# A three-helix minibinder on the F108 face of a DUF4443 domain protein

## The target surface and the starting contacts

The most distinctive feature of this site is a phenylalanine on a target helix, which several binder side chains pack against at once. The target is a DUF4443 domain-containing protein from Candidatus Woesearchaeota archaeon, and the binder is a 63-residue, three-helix minibinder. Every structure and every effect on binding described here is computed, taken from a prediction model's own assessment of the interface; nothing is measured.

Target sequence: MVGNISNFSNYDLLRAFLLIKEPVSREKLSSELELGEGTIRTILDILKDNNLISSKRQGHFLSEKGTIFLNNLRESIEGPKRISYDQLHPKLKKAALLVKNCNKQISFKERDIAIKNSAEAALLFRFDKNLFLPQAEQDIIDTSQLNYLFQYKKNDLLIITFADSYRVTENSALAVCMELSSFILKDWQSHLS

Starting binder sequence: SLEEELFRILRRPDLPPPIREAFRRFAREFLFSAPPGGRRRRQREFARFKRGYREALRRERRR

Folding the sequences together gives this model.
Amino acid sequence: MVGNISNFSNYDLLRAFLLIKEPVSREKLSSELELGEGTIRTILDILKDNNLISSKRQGHFLSEKGTIFLNNLRESIEGPKRISYDQLHPKLKKAALLVKNCNKQISFKERDIAIKNSAEAALLFRFDKNLFLPQAEQDIIDTSQLNYLFQYKKNDLLIITFADSYRVTENSALAVCMELSSFILKDWQSHLS
Amino acid sequence: SLEEELFRILRRPDLPPPIREAFRRFAREFLFSAPPGGRRRRQREFARFKRGYREALRRERRR
Repeated sequence: MVGNISNFSNYDLLRAFLLIKEPVSREKLSSELELGEGTIRTILDILKDNNLISSKRQGHFLSEKGTIFLNNLRESIEGPKRISYDQLHPKLKKAALLVKNCNKQISFKERDIAIKNSAEAALLFRFDKNLFLPQAEQDIIDTSQLNYLFQYKKNDLLIITFADSYRVTENSALAVCMELSSFILKDWQSHLS
Repeated sequence: SLEEELFRILRRPDLPPPIREAFRRFAREFLFSAPPGGRRRRQREFARFKRGYREALRRERRR
């Protein structure tokens, strides 16, 4: 059976962009992003055509426009970061994403967005002095493994997604993030025209 | 809702520690994971777990 491994999403484009902080090869991007090298070439062409990256001998790196955009994004998010966490689905892969200063009310809707994007599970924590579950009882989840992942500030939101691949964990976490802050999605899409 | 009923059980002050921890483990997976087979299967899984919980309480009281 022939699979279509060249397919990728807007979240895959963003994942690739976030990874190009310093010169990086196509081979490293392919392995890290869990995408075929043909797909990586297409992604890099799109980023170049939109003036977000450039190429030199050392590999691919951010352009001036790309650097400004990345700095703006990092005012709103940190990660995604691949983590270990054994309170839930200890055998699945996990990624953490921090949404800075998120004042939105959190319910199980955000878990459902991650699941719609193929995650097996999702946890959302808010920070106020400690990490806590805004949608559930506090004492059902131990947060001790999570306390050192980021430098938390009041009203930061921690998203953790669980899946069989890092690609799915990172894509689903970004999907939740973009639902929580629609301006990030519109800003990202405006750079891809 | 099922989530509200689950939290009500977890708040009971008379749960023996092994039973409370078993219920926390169920709750972590039940609340945050993709529901296989939709809402009706979720309700059946919860009902099955409640029957086991009631039996475990009866055994604990006979000690």

The phenylalanine is target F108. On the same face lie R111 and I115, also helical; a strand running from E120 to L123; a loop carrying L88 and H89; and a long loop from L133 to I141. The surface is therefore mostly greasy, with charged spots at R111 and E137.

In the starting model, binder helix 1 places E3 on target F108, F7 on A136, and R11 in a salt bridge with E137. Helix 2 brings R24 and R28 to the loop around I140, E29 to L88, and L31 and F32 to F108. F32 also reaches L123, L133, Q135 and I140, and its backbone pairs with that of A122. In the loop after helix 2, S33 hydrogen-bonds to H89, while A34 packs on I115 and pairs through its backbone with E120. Binder R42, on helix 3, sits near target R111, a proximity of like charges.

This starting binder is the first working design. Each mutant is compared with the working design of the moment and replaces it only if predicted to bind better.

## Helix 2 and its loop, facing F108, I115 and I140

The first mutant carries the swap L31F. L31 lies near the end of helix 2, where its side chain packs on target F108 and its backbone hydrogen-bonds to R111. The model predicts that L31F underperforms the working design, which stays as it was. F31 has no reliably placed contacts, so the structure does not explain the drop; the larger aromatic ring may simply be too bulky here.

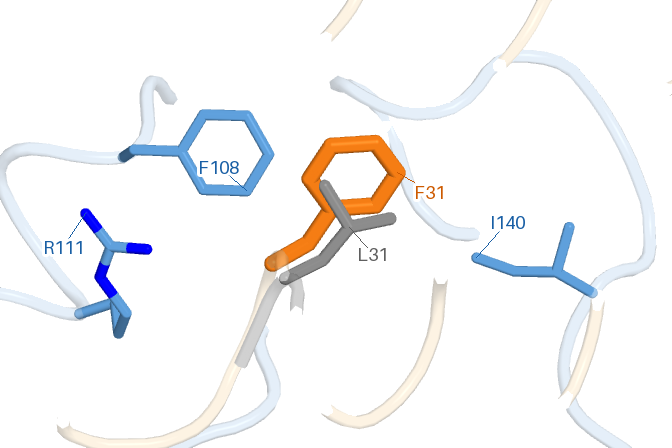
Close-up of L31F, with the old side chain in gray, the new one in orange, and target residues F108, R111 and I140 in blue. In every panel, a dashed line is a polar contact in that particular model; the text goes by what most predictions agree on, which may be fewer bonds.

The R28N and A34V mutant alters two positions. R28's side chain hydrogen-bonds to the backbone of target I140 and packs on I140 and I141; A34 packs on I115 and shares a backbone pairing with E120. With the working design as the baseline, the pair is predicted to lower affinity for the target by a large margin, and it is not carried forward. The model cannot settle on a placement for either new side chain. Asparagine is shorter than arginine and uncharged, so it may not replace R28's contacts, but the two swaps cannot be separated.

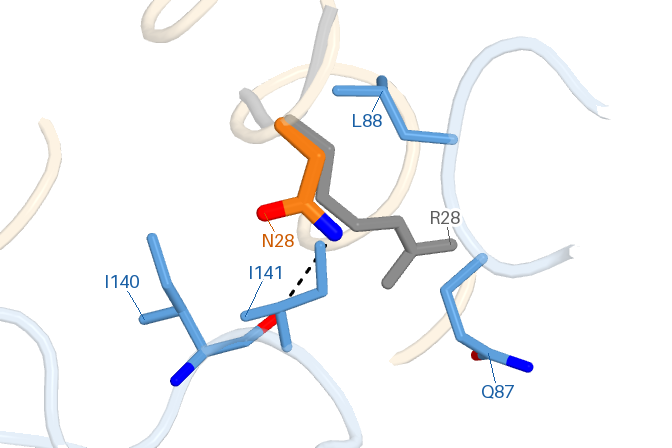
Close-up of R28N, with target residues Q87, L88, I140 and I141.

The next mutant combines R11N on helix 1 with A34F in the loop. R11 forms a salt bridge with target E137, and A34 has the I115 and E120 contacts already described. Together these swaps, both within the binding region, are predicted to disfavor binding, and the working design is kept. N11 makes only slight contact with E137. F34 still packs on I115, but the backbone pairing with E120 is gone. Losing a positive charge opposite E137 is a plausible part of the cost, though the share of each swap is unknown.

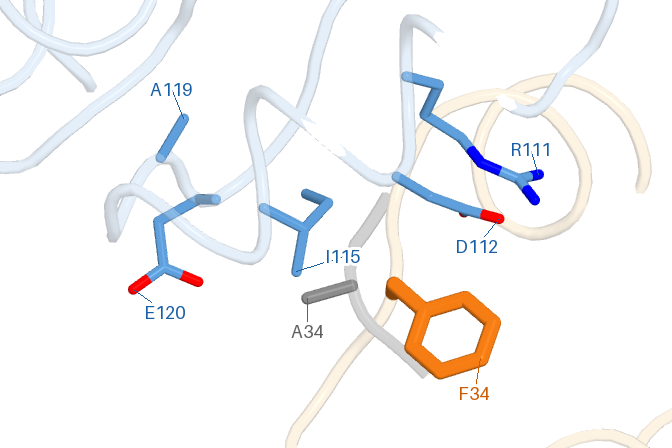
Close-up of A34F, with target residues R111, D112, I115, A119 and E120.

## Helix 1 and helix 2 around F108, R111 and I140

The E3Y and D14P mutant changes the start of helix 1 and the loop that follows it. E3 packs on target F108, while D14 has no steady contact with the target. The prediction is that the pair improves affinity for the target, and this mutant becomes the working design. Y3 stays on F108 and adds a hydrogen bond to R111; P14, like D14, touches nothing steadily, and F32 loses its packing on I140. Tyrosine offers both an aromatic ring and a polar hydroxyl, which may suit this pair of target residues. Any contribution from P14 is not visible in the contacts.

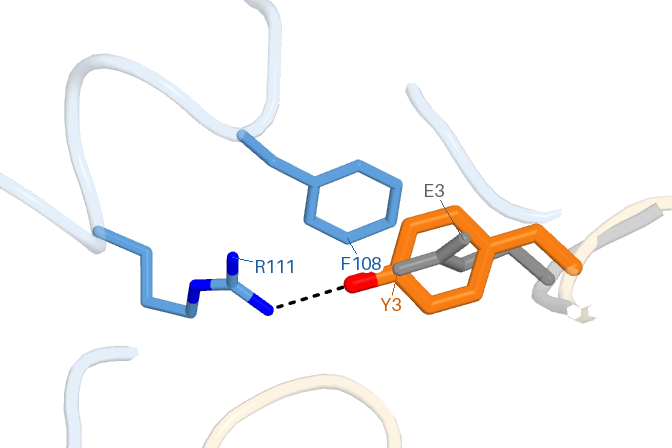
Close-up of E3Y, with target residues F108 and R111.

Next come Y3E, which restores the original glutamate, and R24L on helix 2. Y3 packs on target F108 and hydrogen-bonds to R111. R24 packs on I140, forms a salt bridge with D139 and hydrogen-bonds to that residue's backbone. Per the model, binding after the two swaps moves upward relative to the working design, and the mutant takes its place, with P14 retained. E3 now packs on F108 and forms a salt bridge with R111, while L24 keeps I140 but gives up D139. Elsewhere, F7 gains packing on Q135, and R28 loses its hydrogen bond to the backbone of Q87 and its packing on I140. Opposite charges at E3 and R111 offer one likely reason, but the gain belongs to the pair.

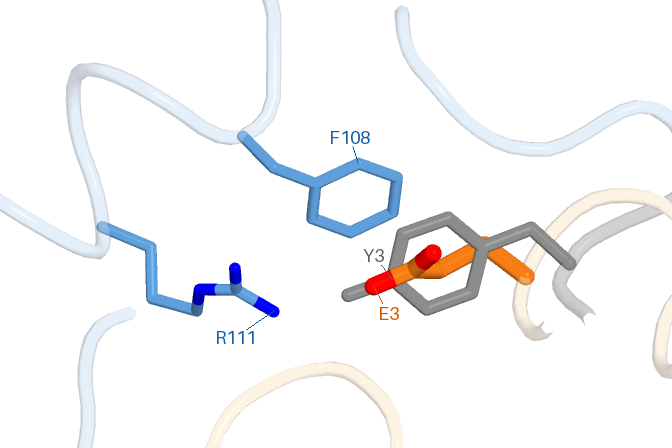
Close-up of Y3E, with target residues F108 and R111.

The L10S and F32L mutant touches both helices. L10 has only light contact with target Q138 and I140. F32 packs on F108, L123, L133 and I140, and its backbone pairs with A122. The predicted result is a much looser binder than the working design, which remains in place. Neither new residue has a trustworthy position in the model. Leucine lacks the aromatic ring of F32, which may leave this greasy region less well filled, although L10S could also contribute.

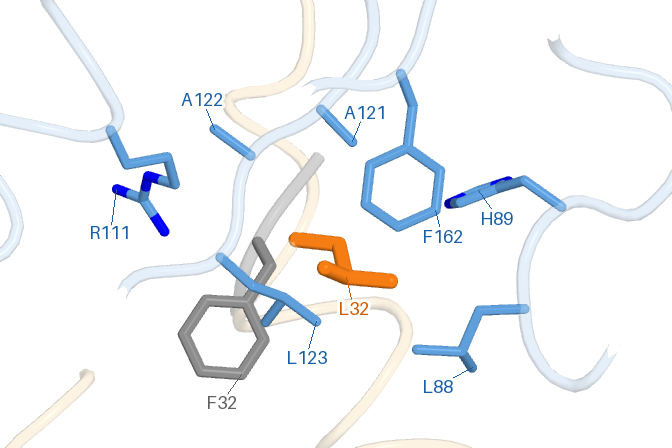
Close-up of F32L, with target residues L88, H89, R111, A121, A122, L123 and F162.

E3D is a single swap at the start of helix 1. In the working design, E3 packs on target F108 and forms a salt bridge with R111. E3D is predicted to underperform the working design, so E3 stays. D3 makes the same listed contacts, and these therefore do not account for the loss. Aspartate has the same charge on a shorter side chain, and perhaps it maintains both contacts less well.

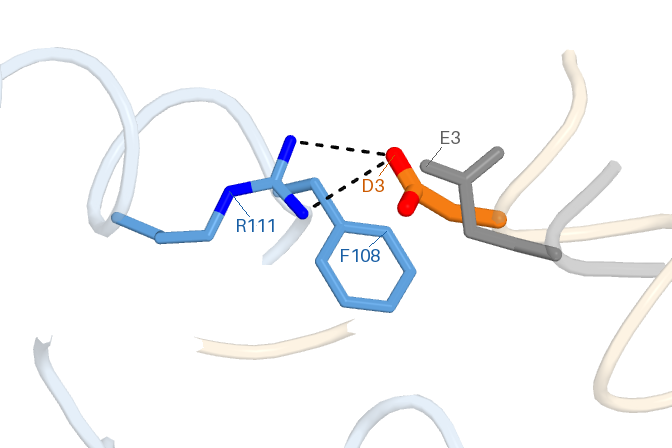
Close-up of E3D, with target residues F108 and R111.

## The end of helix 2, facing F108, H89 and A122

The F32H and S33P mutant changes two neighbors. F32 has the broad greasy contact and backbone pairing described above, and S33 hydrogen-bonds to target H89. Taking the working design as the baseline, the model predicts that these swaps greatly lower affinity, and they are dropped. It offers no dependable contacts for H32 or P33. Histidine is more polar than phenylalanine, a likely poor match for F108, L123 and L133, but the effect of P33 cannot be told apart.

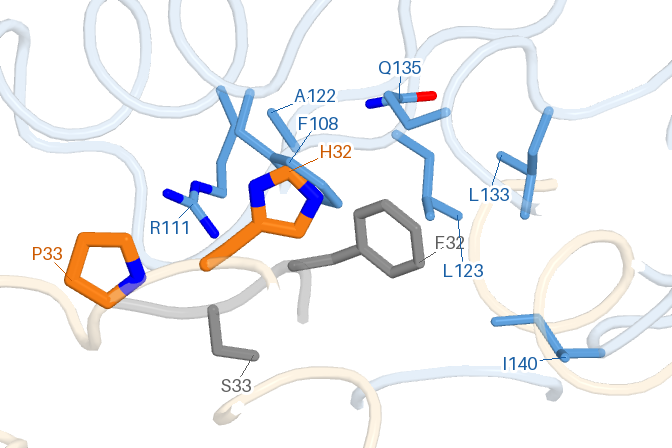
Close-up of F32H and S33P, with the variant laid onto the earlier design's pose and target residues F108, R111, A122, L123, L133, Q135 and I140.

In the F32W and A34L mutant, both original residues combine side-chain packing with a backbone pairing: F32 with target A122, and A34 with E120. The two swaps within the binding region are predicted to disfavor binding strongly, and the working design is unchanged. W32 keeps every contact of F32 and adds packing on A122. L34 packs on R111 and I115, but the pairing with E120 disappears. More packing does not bring a better prediction here; added bulk at the two positions may be the problem.

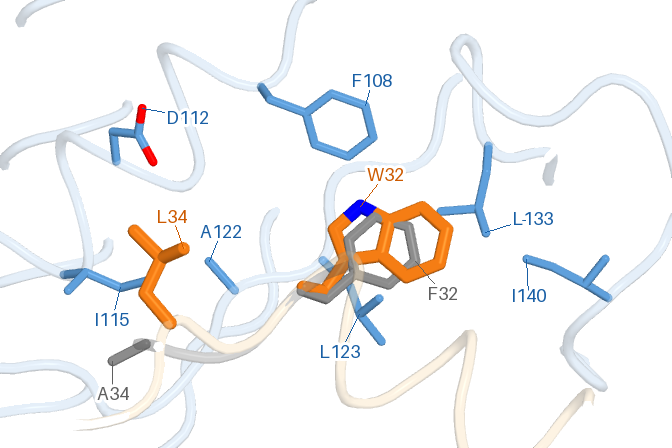
Close-up of F32W and A34L, with target residues F108, D112, I115, A122, L123, L133 and I140.

## Helix 1 and helix 2 across F108 and E137

The R11I and L31Q mutant pairs a swap on each helix. R11 forms its salt bridge with target E137; L31 packs on F108 and hydrogen-bonds through its backbone to R111. The prediction is that the pair severely weakens affinity for the target, and neither swap is kept. I11 has only slight contact with Q138, so the salt bridge is lost. Q31 retains both of L31's contacts, and R28 regains packing on I140. Removing the charge that faces E137 is a reasonable suspect, but a polar side chain against F108 may matter too.

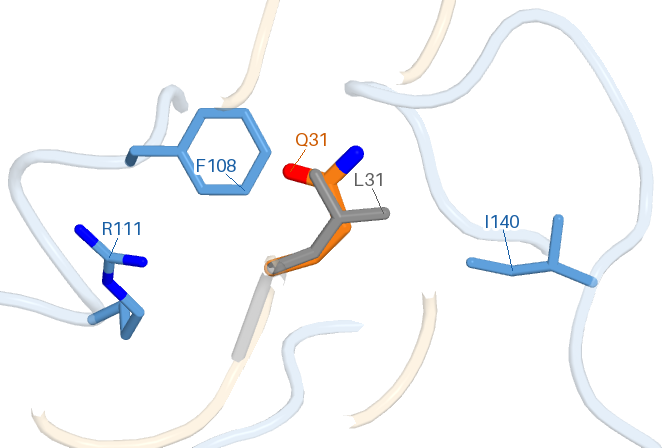
Close-up of L31Q, with target residues F108, R111 and I140.

F7L is a single swap in the middle of helix 1. F7 packs on target Q135 and A136. Per the model, binding after F7L moves upward relative to the working design, and L7 is carried forward alongside P14 and L24. L7 keeps both contacts and also packs on F108. The smaller greasy side chain probably fits better among these residues, and here the predicted gain belongs to one swap alone.

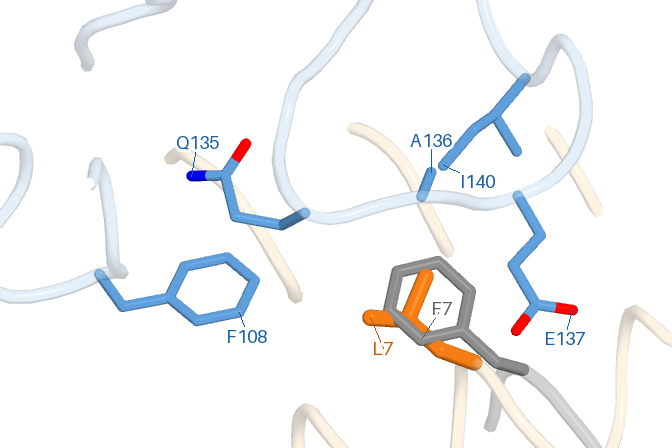
Close-up of F7L, with target residues F108, Q135, A136, E137 and I140.

## The L88, I140 and Q138 side

E29R reverses a charge on helix 2, where E29 packs on target L88. The mutant is predicted to be neither clearly tighter nor clearly looser than the working design, and E29 is kept. R29 touches L88 only lightly. This contact probably contributes little, since weakening it makes no clear difference.

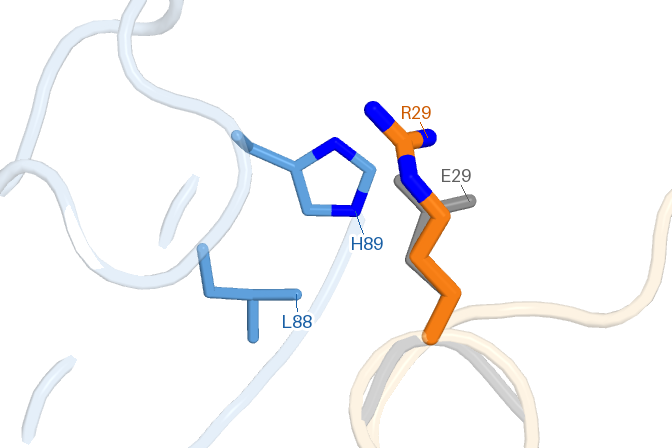
Close-up of E29R, with target residues L88 and H89.

The same E29R swap also appears together with R8A on helix 1. R8 has no steady contact with the target, and E29 packs on L88. The double mutant is predicted to match the working design, which again stays. A8 is as free of contact as R8, and R29 has slight contact with L88 and H89. Both positions seem to lie where the target makes few demands.

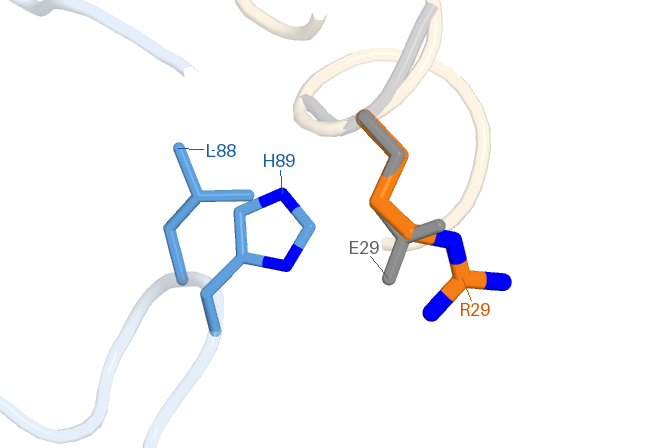
Close-up of E29R in the mutant that also carries R8A, with target residues L88 and H89.

The R28A and L31V mutant shortens two side chains on helix 2. R28 hydrogen-bonds to the backbone of target I140 and packs on I141; L31 packs on F108 and hydrogen-bonds through its backbone to R111. Against the working design as baseline, the pair is predicted to lower affinity, and it is set aside. A28 has only faint contact with L88 and I140. V31 keeps both of L31's contacts, yet L7 loses its packing on F108 and A136. Alanine cannot replace the arginine's side-chain hydrogen bond, a likely cost, though V31 may share the blame.

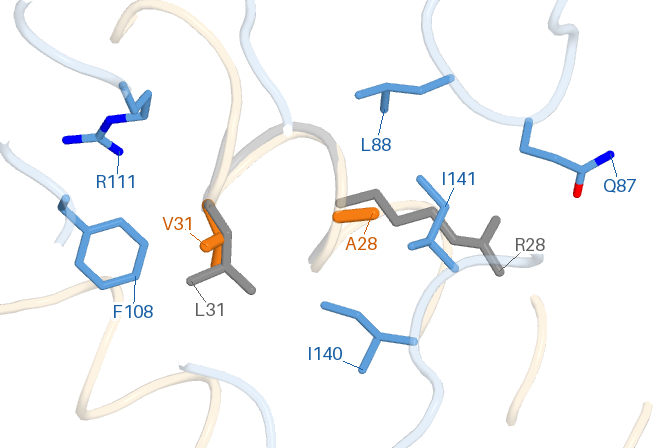
Close-up of L31V and R28A, with target residues Q87, L88, F108, R111, I140 and I141.

R20Y changes a helix 2 residue that only grazes target Q138. The swap is predicted to have a roughly neutral influence on binding, and R20 is retained. Y20 has no steady target contact, and R11 loses its packing on E137. The original contact is so slight that its loss probably costs little.

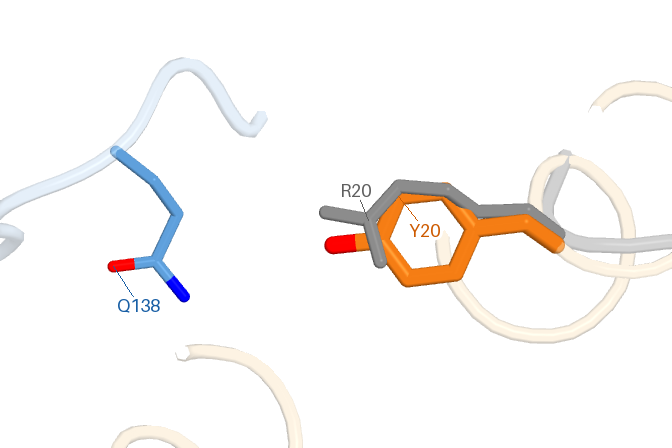
Close-up of R20Y, with target residue Q138.

## Helix 1 and the loop beside H89

The E3M and L7A mutant alters two helix 1 residues that share target F108. E3 also forms the salt bridge with R111, and L7 also packs on Q135 and A136. The prediction is that the two swaps together weaken affinity by a large margin, so both original residues stay. M3 packs on F108 and A136 but cannot pair with R111's charge. A7 packs on E137 instead of L7's three partners. R28 gains packing on Q87, while L10 loses a backbone hydrogen bond to Q138 and R11 its packing on E137. Lost charge pairing and lost greasy bulk are both plausible causes, and the mutant does not separate them.

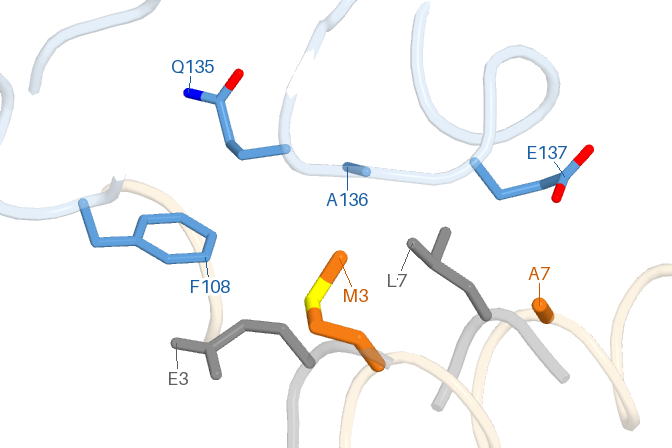
Close-up of E3M and L7A, with the old binder laid onto the new pose and target residues F108, Q135, A136 and E137.

S33H is a single swap in the loop after helix 2, where S33 hydrogen-bonds to target H89. Per the model, binding after S33H moves sharply downward relative to the working design, and S33 is kept. H33 packs on H89, but the hydrogen bond is absent. A larger ring appears to be a poor substitute for serine's small, polar side chain at this spot.

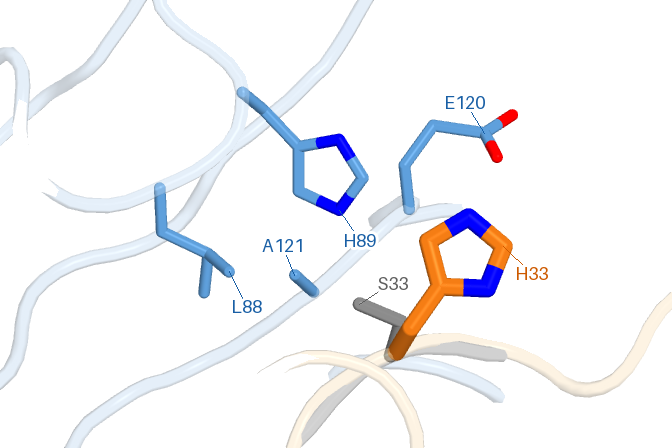
Close-up of S33H, with target residues L88, H89, E120 and A121.

## The best design

The best design is the starting binder with D14P, R24L and F7L. It is predicted to bind far better than the start, with a confidently modelled interface. Whether it binds in reality is unknown.

Final binder sequence: SLEEELLRILRRPPLPPPIREAFLRFAREFLFSAPPGGRRRRQREFARFKRGYREALRRERRR

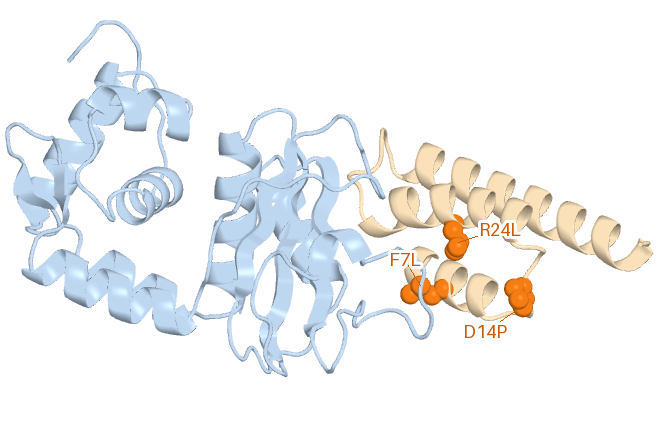
The whole final complex, with the target in pale blue, the binder in pale orange, and the side chains that differ from the start as orange spheres.

## What this target wants from a binder

The predictions favor a greasy core around target F108. At binder position 32 they favor phenylalanine: leucine, histidine and tryptophan all come out far worse, though always alongside another swap. Position 31 favors leucine. Phenylalanine alone is predicted to be worse there, and glutamine and valine appear only in losing pairs. Position 7 favors leucine over phenylalanine, a clean comparison, while alanine fares badly in a pair.

Around that core, the predictions favor charges that complement the target. Glutamate at position 3 suits R111 while also covering F108, and the shorter aspartate is predicted to be worse. Tyrosine is workable there, since it arrives with one predicted gain, but it gives way to glutamate in a pair that gains again. Arginine at position 11 faces E137, and arginine at position 28 reaches the backbone of I140; every replacement tried at either position belongs to a losing pair, so these preferences are likely rather than isolated.

The loop favors small residues. Serine at 33 is strongly preferred to histidine, and alanine at 34 outlasts valine, phenylalanine and leucine, each tested only in combination. Leucine at 24 and proline at 14 arrive within improving pairs, so their own value remains uncertain.

Positions 8, 20 and 29 look tolerant. What the predictions advise against is extra bulk at the end of helix 2 and in its loop, loss of the charges facing R111 and E137, and trust in contact alone, since some mutants keep or add packing and still fall. Binder R42 remains close to target R111; the like charges look unfavorable, but no swap tests that position.